Student: The target is the bacterial RNA-binding protein KhpA: MTTTSSGLVTMLETLVKAFVDHPDSVQASEGSRLDALVVELKVDPEDLGRVIGRQGRTARALRTLVGLAGQKTGKRIILQILE

The starting antibody Fv is: VH: EVQLQESGPSLVKPSQTLSLTCSVTGDSSLVKSWSWIRKFPGNKLEYMGYIDGDGDTYYHPSLKSRISITRDTSKNQHYLQLSSVTTEDTATYYCANMLNFYWGEGTLVTVSA VL: DIVLTQSPATLSVTPGDSVSLSCRASQSVSEYLHWYQQKSHESPRLLIKYVDLLDSGIPSRFSGSGSGTDFTLSINSVETEDFGMYFCQQGEYSPLTFGGGTKLEIK

Here is the predicted structure of the unmutated complex.
């Protein structure tokens, strides 16, 4: 029953909530496109620096994990971080 | 629904500090981080840095000793200061939000003796 | 820094021609590659985000393709309003970087 995107959204929210100062403001959602899945991750503006990380390293790690989740099923998945 | 507008002097002398203001209008609640980008003669674009929603700054390493990005949230403005300018800093300066792809209109700053 | 190399530097075409503009990254930028158009005295206009997703209001004659290090912007049947500069931009690595641009001009 659970789609790949549904489980991914829940996993992403759980992971990000674990390392931000405002976990109740973390929201992940999916937008559908014909040729890509865009996962939107919204965080409190005060947590943006933590989610991006030094030199963007945390954001890049999150994008890598999201992309890998798509490779197994042949889905192209893009992470968009929002504030 | 968000508009970004740069303002400040169009002419700065070498060794002075370049100071620009970016004013944010419209749904300013949608934009909490701001970036500065410049375009040199010859069409080279350079990402200069940004300030995030809690006021922490991130600067391009080549500019780190000369750049300051600050903000005034009560005025919906953010500011660029670039010290010790030379003619190589002549460029069109843009404020932007790279999360949502908003760009200001840009302002040309000429550094000339 | 990630270097984005755009080619050709200049394309001279007649309205109605179809063209492709290349952007090559010095290392993989995954899917985090965007395309802008910039006309004289204007700010950059986002055309395509994330390789191939058209921004709202962009005509369907624009399309993008590629992945990793090799990316292409295609314009099917160039219109007179399309002449100007085109830049690619990567969002995978800090600092964000831009390509050197391709000038699309009338022949």
């Amino acid at each position: 029953m659970t789609t790949t995107s549904s489980g991914l959204v829940t996993m992403l929210e759980t992971l990000v909530k674990a390392f931000v100062d405002h976990p109740d403001s973390v929201q992940a959602s999916e937008g559908s496109r014909l040729d890509a899945l865009v996962v939107e991750l919204k965080v409190d503006p005060e947590d943006l620096g933590r989610v991006i990380g030094r030199q963007g390293r945390t954001a890049r790690a999150l994008r890598t994990l999201v992309g890998l989740a798509g490779q197994k099923t042949g889905k192209r998945i893009i992470l968009q971080i929002l504030e | 629904e968000v508009q970004l507008q740069e303002s400040g002097p169009s002419l700065v002398k070498p060794s002075q500090t370049l100071s620009l203001t970016c004013s944010v209008t419209g749904d300013s609640s949608l934009v909490k981080s701001w970036s500065w980008i410049r375009k040199f003669p010859g069409n080279k674009l350079e990402y200069m840095g940004y300030i995030d929603g809690d006021g922490d700054t991130y600067y391009h390493p080549s500019l780190k000793s000369r750049i300051s990005i600050t903000r005034d949230t009560s005025k919906n403005q953010h500011y660029l200061q670039l010290s010790s300018v030379t003619t190589e800093d002549t460029a069109t300066y843009y404020c932007a939000n790279m999360l949502n792809f908003y760009w200001g209109e840009g302002t040309l700053v000429t550094v000339s003796a | 820094d990630i270097v984005l190399t755009q080619s050709p530097a200049t394309l001279s075409v007649t309205p109605g021609d179809s063209v492709s503009l290349s952007c090559r990254a010095s290392q993989s930028v995954s899917e985090y590659l965007h395309w802008y158009q910039q006309k004289s005295h204007e700010s950059p206009r986002l055309l395509i985000k994330y390789v191939d997703l058209l921004d709202s209001g962009i005509p369907s004659r624009f399309s993008g393709s590629g992945s990793g290090t090799d990316f292409t912007l295609s314009i099917n049947s160039v219109e007179t309003e399309d002449f100007g500069m085109y830049f690619c931009q990567q969002g995978e690595y800090s600092p964000l970087t831009f390509g050197g641009g391709t000038k699309l001009e009338i022949k």

The structures and binding effects here all come from computational predictions, and none is measured.

Numbering sequentially along each chain, what happens on changing light-chain tyrosine 93 to phenylalanine?

Tutor: Predicted binding is weaker than for the starting design, which remains our reference. Tyr93, in CDR-L3, rests against the target's Arg60. The swap removes only a hydroxyl, yet the variant cannot be placed reliably on the target, and that contact does not explain why.

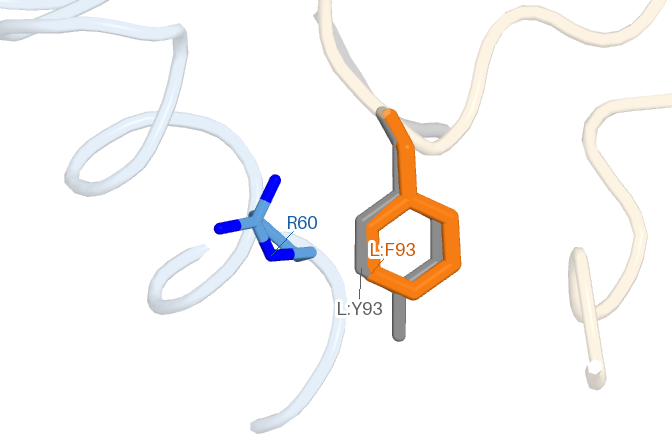
Light Tyr93 to Phe, overlaid on the reference pose near target Arg60, with the old side chain gray, the new one orange and target residues blue. Here and below, any dashes link polar atoms that lie close in one sampled model; only those that persist from model to model count as bonds in the text.

Student: What about light tyrosine 32 to arginine?

Tutor: It ranks worse. In CDR-L1, Tyr32 lies against the target's Arg63 and Ile78 and hydrogen-bonds to the backbone of Leu79. Arginine yields no dependable binding arrangement, perhaps because it gives up the ring and brings positive charge toward Arg63.

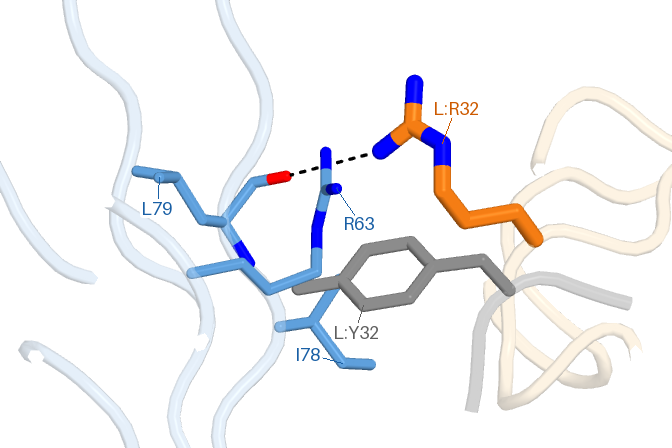
Light Tyr32 to Arg, with target Arg63, Ile78 and Leu79.

Student: And light tyrosine 93 to tryptophan?

Tutor: This underperforms in silico, and the modelled complex is uncertain. The larger ring may be hard to accommodate beside the target's Arg60.

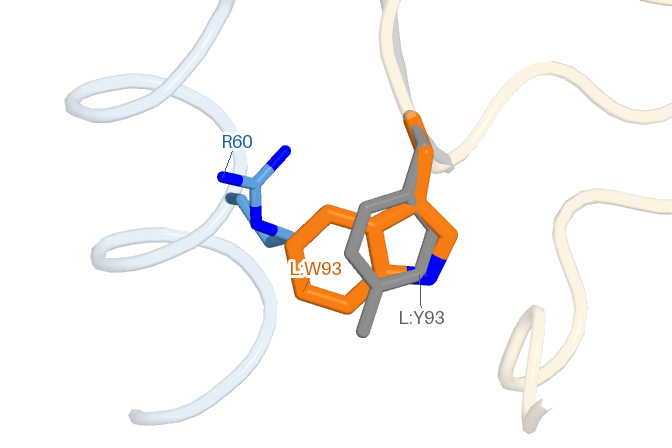
Light Tyr93 to Trp, overlaid on the reference pose near target Arg60.

Student: How does heavy tyrosine 50 to phenylalanine fare?

Tutor: It ranks about the same, so the reference stands. This CDR-H2 tyrosine only grazes the target's Ile52, and phenylalanine grazes Leu48 and Ile52. The hydroxyl seems to add little beside these hydrophobic residues.

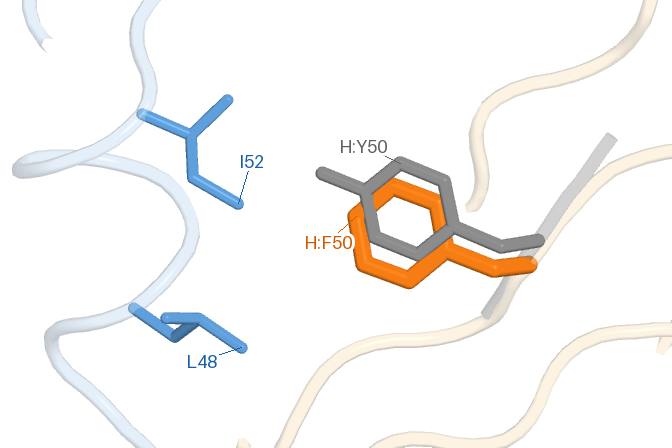
Heavy Tyr50 to Phe, with target Leu48 and Ile52.

Student: What does heavy leucine 30 to glycine do?

Tutor: The variant is predicted to bind more tightly and becomes the reference. Leu30, in CDR-H1, has no consistent contact with the target, and glycine just brushes Pro45. So faint a contact hardly explains the gain. Removing the side chain may let the loop settle more comfortably.

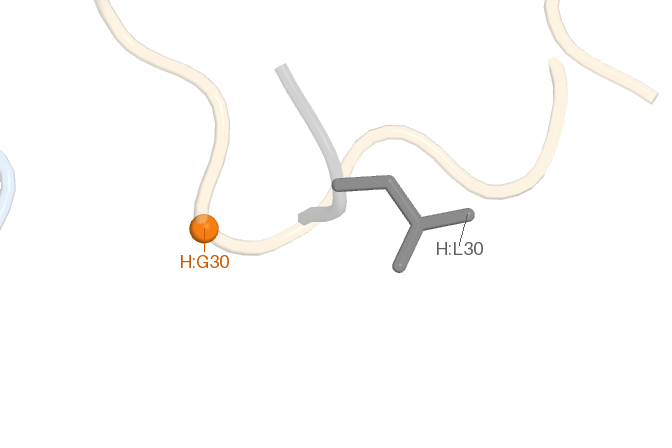
Heavy Leu30 to Gly, with the old binder overlaid on the new pose and no target residue near enough to draw.

Student: What about light glutamate 92 to aspartate?

Tutor: Predicted binding is essentially unchanged, and Glu92 stays. This CDR-L3 residue leans on the target's Arg60, forms a salt bridge with Arg63 and hydrogen-bonds to both through its own backbone. Aspartate loses those backbone bonds but forms salt bridges with both arginines, apparently an even trade.

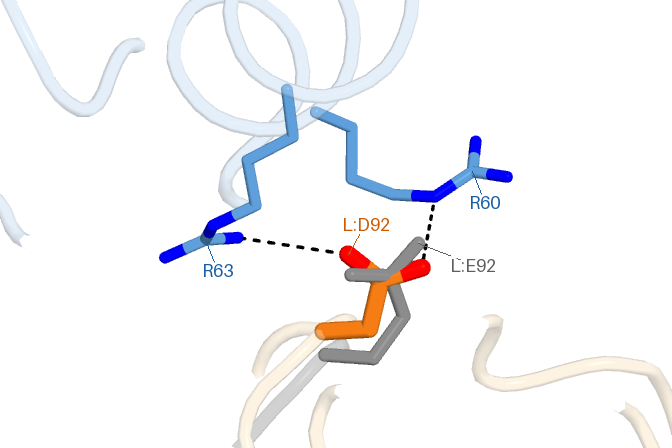
Light Glu92 to Asp, with target Arg60 and Arg63.

Student: And heavy aspartate 54 to tyrosine?

Tutor: It is strongly disfavored by the calculation. Asp54, in CDR-H2, sits against the target's Glu46, so removing its like charge might seem helpful. Yet tyrosine leaves no trustworthy complex. The ring may be too bulky, or aspartate may help shape the loop.

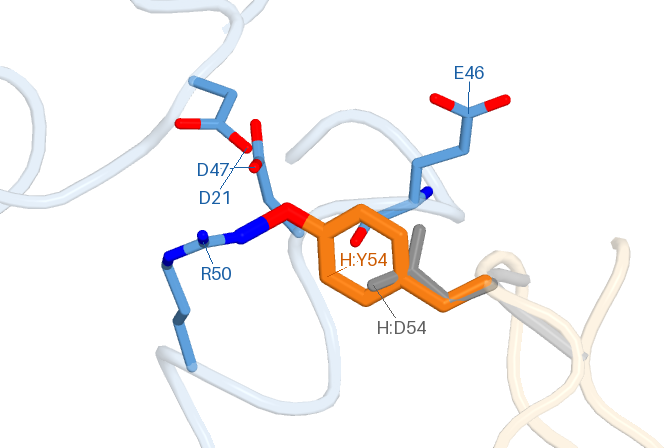
Heavy Asp54 to Tyr, with target Asp21, Glu46, Asp47 and Arg50.

Student: How about light tyrosine 32 to glutamine?

Tutor: This is predicted to bind more weakly. Glutamine keeps contact with the target's Arg63 but loses Ile78 and the hydrogen bond to Leu79's backbone. Around the target's Glu83, heavy Val31 gains a contact and heavy Asn97 a hydrogen bond, while heavy Lys32 loses its backbone bond. Together with the arginine result, this suggests that tyrosine's ring and reach both suit the site.

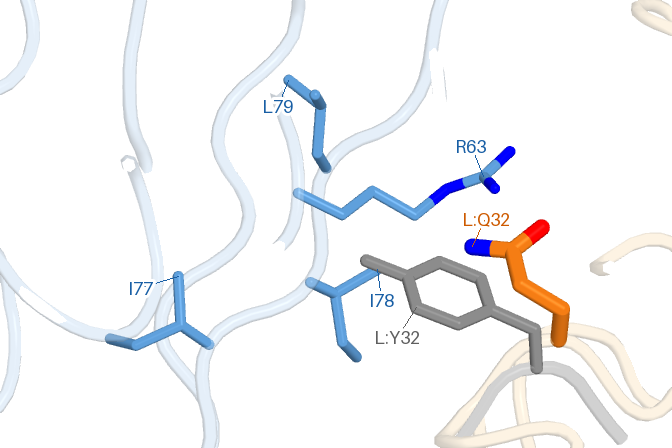
Light Tyr32 to Gln, with target Arg63, Ile77, Ile78 and Leu79.

Student: What comes of heavy phenylalanine 101 to histidine?

Tutor: The ranking hardly moves, and the swap is left out. Neither residue makes lasting contact with the target from this CDR-H3 position, which probably explains the indifference.

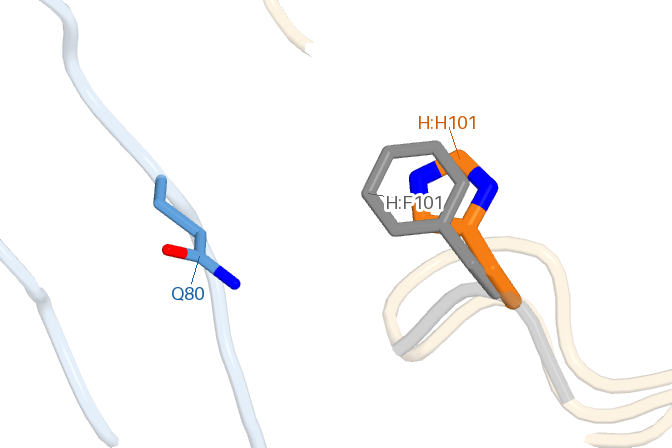
Heavy Phe101 to His, with target Gln80.

Student: And heavy glycine 30 to phenylalanine?

Tutor: Predicted binding is much weaker. Glycine sits lightly by the target's Pro45, whereas the phenylalanine variant has no convincing placement. Since glycine also beats leucine, this position appears to disfavor bulk.

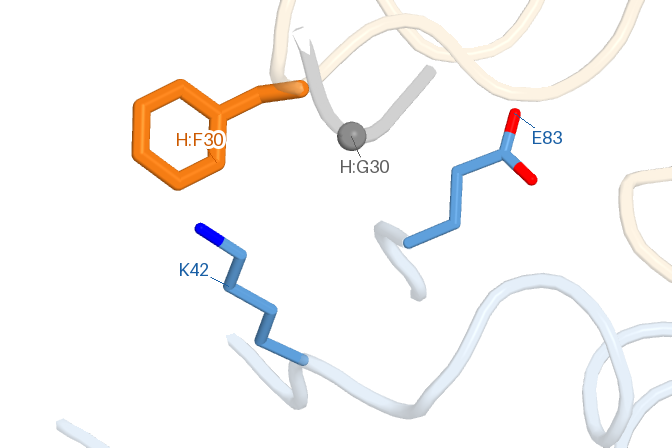
Heavy Gly30 to Phe, overlaid on the reference pose near target Lys42 and Glu83.

Student: What about heavy glycine 53 to isoleucine?

Tutor: It ranks far worse. Gly53, in CDR-H2, forms a backbone-to-backbone hydrogen bond with the target's Pro45. With isoleucine, the predicted arrangement becomes unreliable. A branched side chain could obstruct that close approach or forbid a backbone shape that glycine allows.

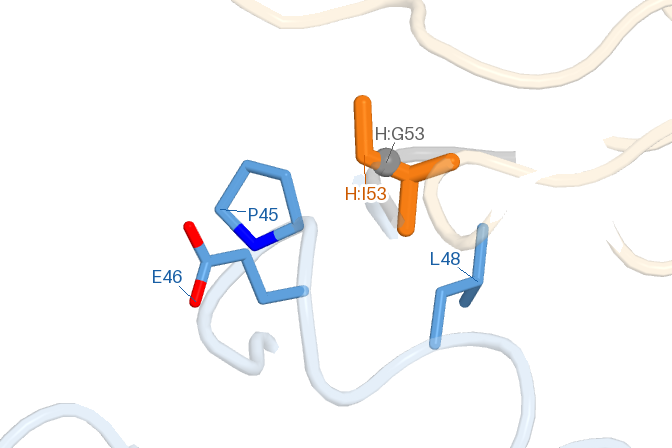
Heavy Gly53 to Ile, with target Pro45, Glu46 and Leu48.

Student: And heavy glycine 53 to aspartate?

Tutor: It underperforms badly in silico, again without a credible complex. Nearby acidic target residues might repel it, but uncharged isoleucine also fares poorly. The simpler inference is that the approach to Pro45 leaves little room for a side chain.

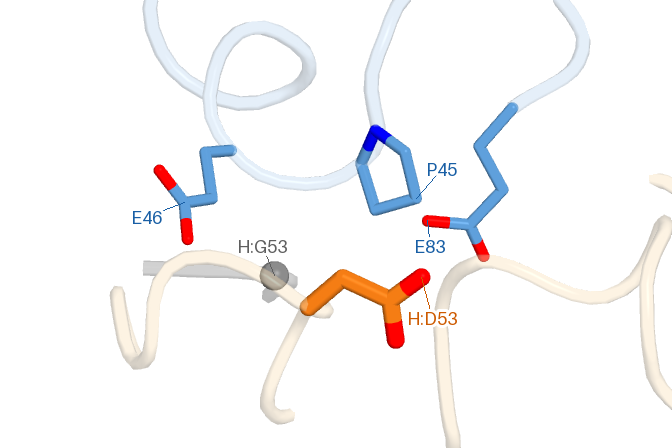
Heavy Gly53 to Asp, overlaid on the reference pose near target Pro45, Glu46 and Glu83.

Student: What happens with light glutamate 31 to leucine?

Tutor: Predicted binding is stronger, and this variant, which retains heavy Gly30, becomes the reference. Glu31, in CDR-L1, lies against the target's Arg76 and Ile78 and forms a salt bridge with Arg76. Leucine gives up the bridge but keeps both contacts. A nonpolar side chain probably suits Ile78 and the arginine's hydrocarbon stem better, and exposed salt bridges often contribute little.

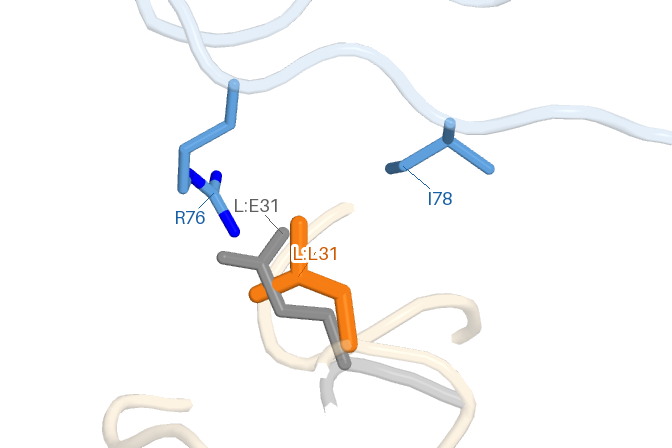
Light Glu31 to Leu, with target Arg76 and Ile78.

Student: How does heavy aspartate 52 to arginine do?

Tutor: It outperforms the reference by a wide margin in silico and replaces it. Asp52, in CDR-H2, only skims the target's Gly49, while arginine lies against both Gly49 and Ile52. No salt bridge appears, so the benefit plausibly comes from a longer side chain covering this helical surface, though the charge reversal may also matter.

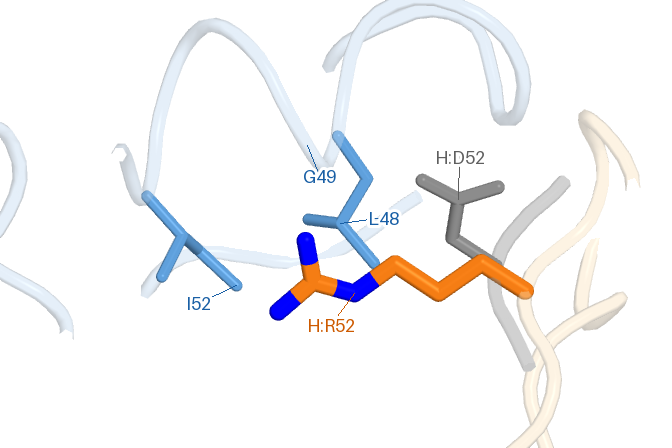
Heavy Asp52 to Arg, with target Leu48, Gly49 and Ile52.

Student: What about light leucine 53 to lysine?

Tutor: The variant is predicted to bind far more weakly. Leu53, in CDR-L2, makes only glancing contact with the target's Ala36 and Val38, yet with lysine no dependable complex emerges. A positive charge may be unwelcome beside these nonpolar residues and the nearby arginines.

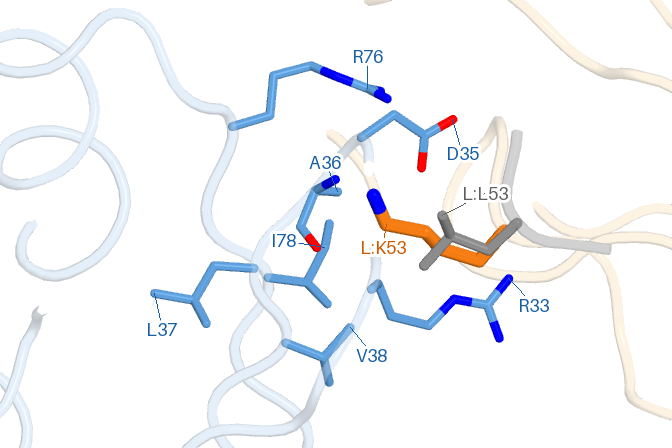
Light Leu53 to Lys, overlaid on the reference pose near target Arg33, Asp35, Ala36, Val38, Arg76 and Ile78.

Student: And heavy asparagine 100 to tyrosine?

Tutor: It ranks level with the reference and is not kept. Asn100, in CDR-H3, scarcely reaches the target's Leu82. Tyrosine rests on it and hydrogen-bonds to the backbone of Glu83, while heavy Leu99 gains contact with both. The contacts do not explain why these additions bring no predicted benefit.

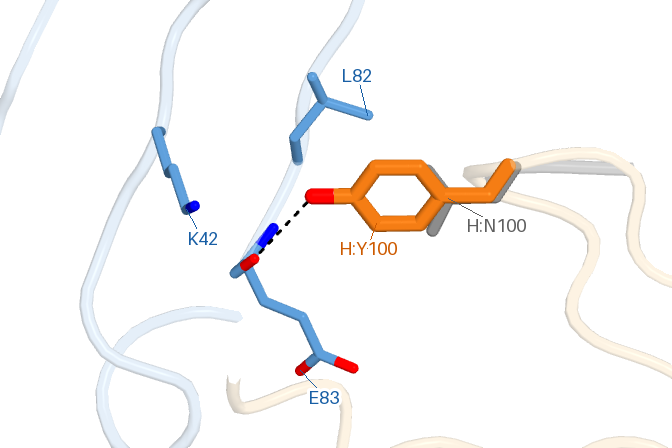
Heavy Asn100 to Tyr, with target Lys42, Leu82 and Glu83.

Student: What does light tyrosine 93 to phenylalanine do in the current reference?

Tutor: The calculation is neutral this time, and tyrosine stays. Phenylalanine lies against the target's Arg60 just as tyrosine does. The same swap ranks worse in the starting design, so its effect seems to depend on the rest of the binder. Perhaps the swaps kept since then make the arrangement more tolerant.

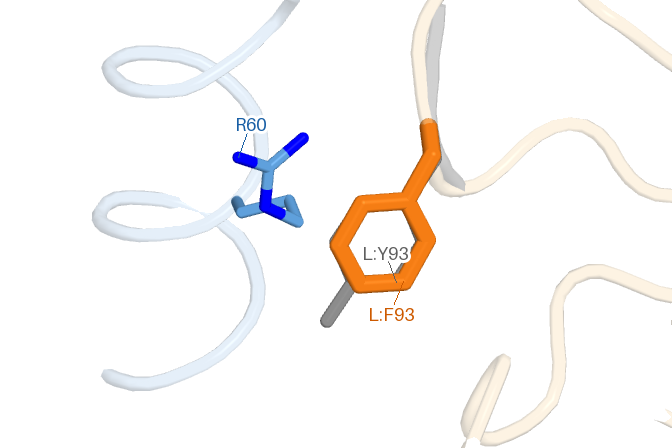
Light Tyr93 to Phe, with target Arg60.

Student: And light serine 94 to threonine?

Tutor: Predicted binding is about the same, so serine is retained. Both residues touch the target's Gln55 from CDR-L3. Light Glu92 loses its backbone hydrogen bond to the target's Arg63, with no evident net cost.

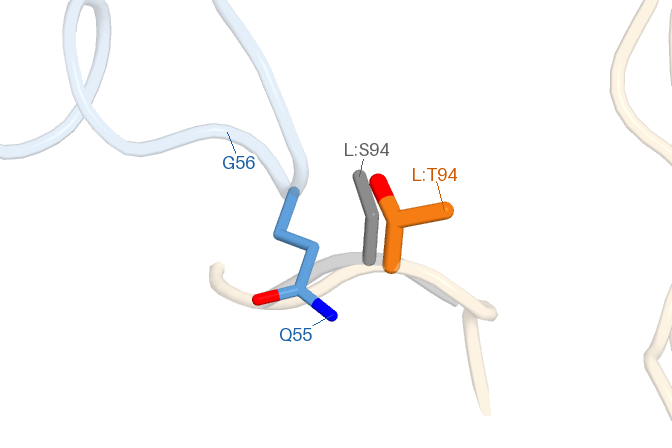
Light Ser94 to Thr, with target Gln55 and Gly56.

Student: Which design comes out best overall?

Tutor: The one combining heavy leucine 30 to glycine, light glutamate 31 to leucine and heavy aspartate 52 to arginine. It ranks far better than the start, and its interface is predicted with confidence.

Its sequence is: VH: EVQLQESGPSLVKPSQTLSLTCSVTGDSSGVKSWSWIRKFPGNKLEYMGYIRGDGDTYYHPSLKSRISITRDTSKNQHYLQLSSVTTEDTATYYCANMLNFYWGEGTLVTVSA VL: DIVLTQSPATLSVTPGDSVSLSCRASQSVSLYLHWYQQKSHESPRLLIKYVDLLDSGIPSRFSGSGSGTDFTLSINSVETEDFGMYFCQQGEYSPLTFGGGTKLEIK

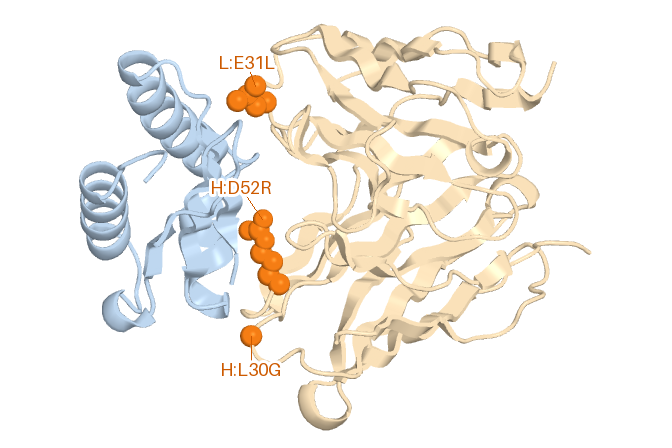
The whole final complex, with the target pale blue, the binder pale orange and side chains that differ from the start as orange spheres.

Student: So what does this target want from a binder?

Tutor: On the light chain, the predictions favor Tyr32 spanning the target's Arg63, Ile78 and Leu79 backbone, with nonpolar Leu31 against Arg76 and Ile78. They favor an acidic residue at light 92 facing Arg60 and Arg63, and tyrosine at light 93 beside Arg60, with phenylalanine tolerated only in the improved design.

On the heavy chain, they favor the long Arg52 across the target's Gly49 and Ile52, glycine at 30 and 53 near Pro45, and aspartate over tyrosine at 54.

Other modelled contacts are untested by swaps. Heavy Lys32 and Ser33 hydrogen-bond to the target's Glu83, and heavy Leu99 meets Leu48 and Gln80. Light Tyr50 lies against Ile78 and Gln80, light Asp52 pairs with Arg76, and the backbone of light Gly91 bonds to Arg63.

The predictions argue against bulk at heavy 30 and 54, replacing heavy Gly53, arginine or glutamine at light 32, lysine at light 53 and tryptophan at light 93. The largest predicted gain comes from extending a side chain across the target's helix while leaving the neighboring glycine in place.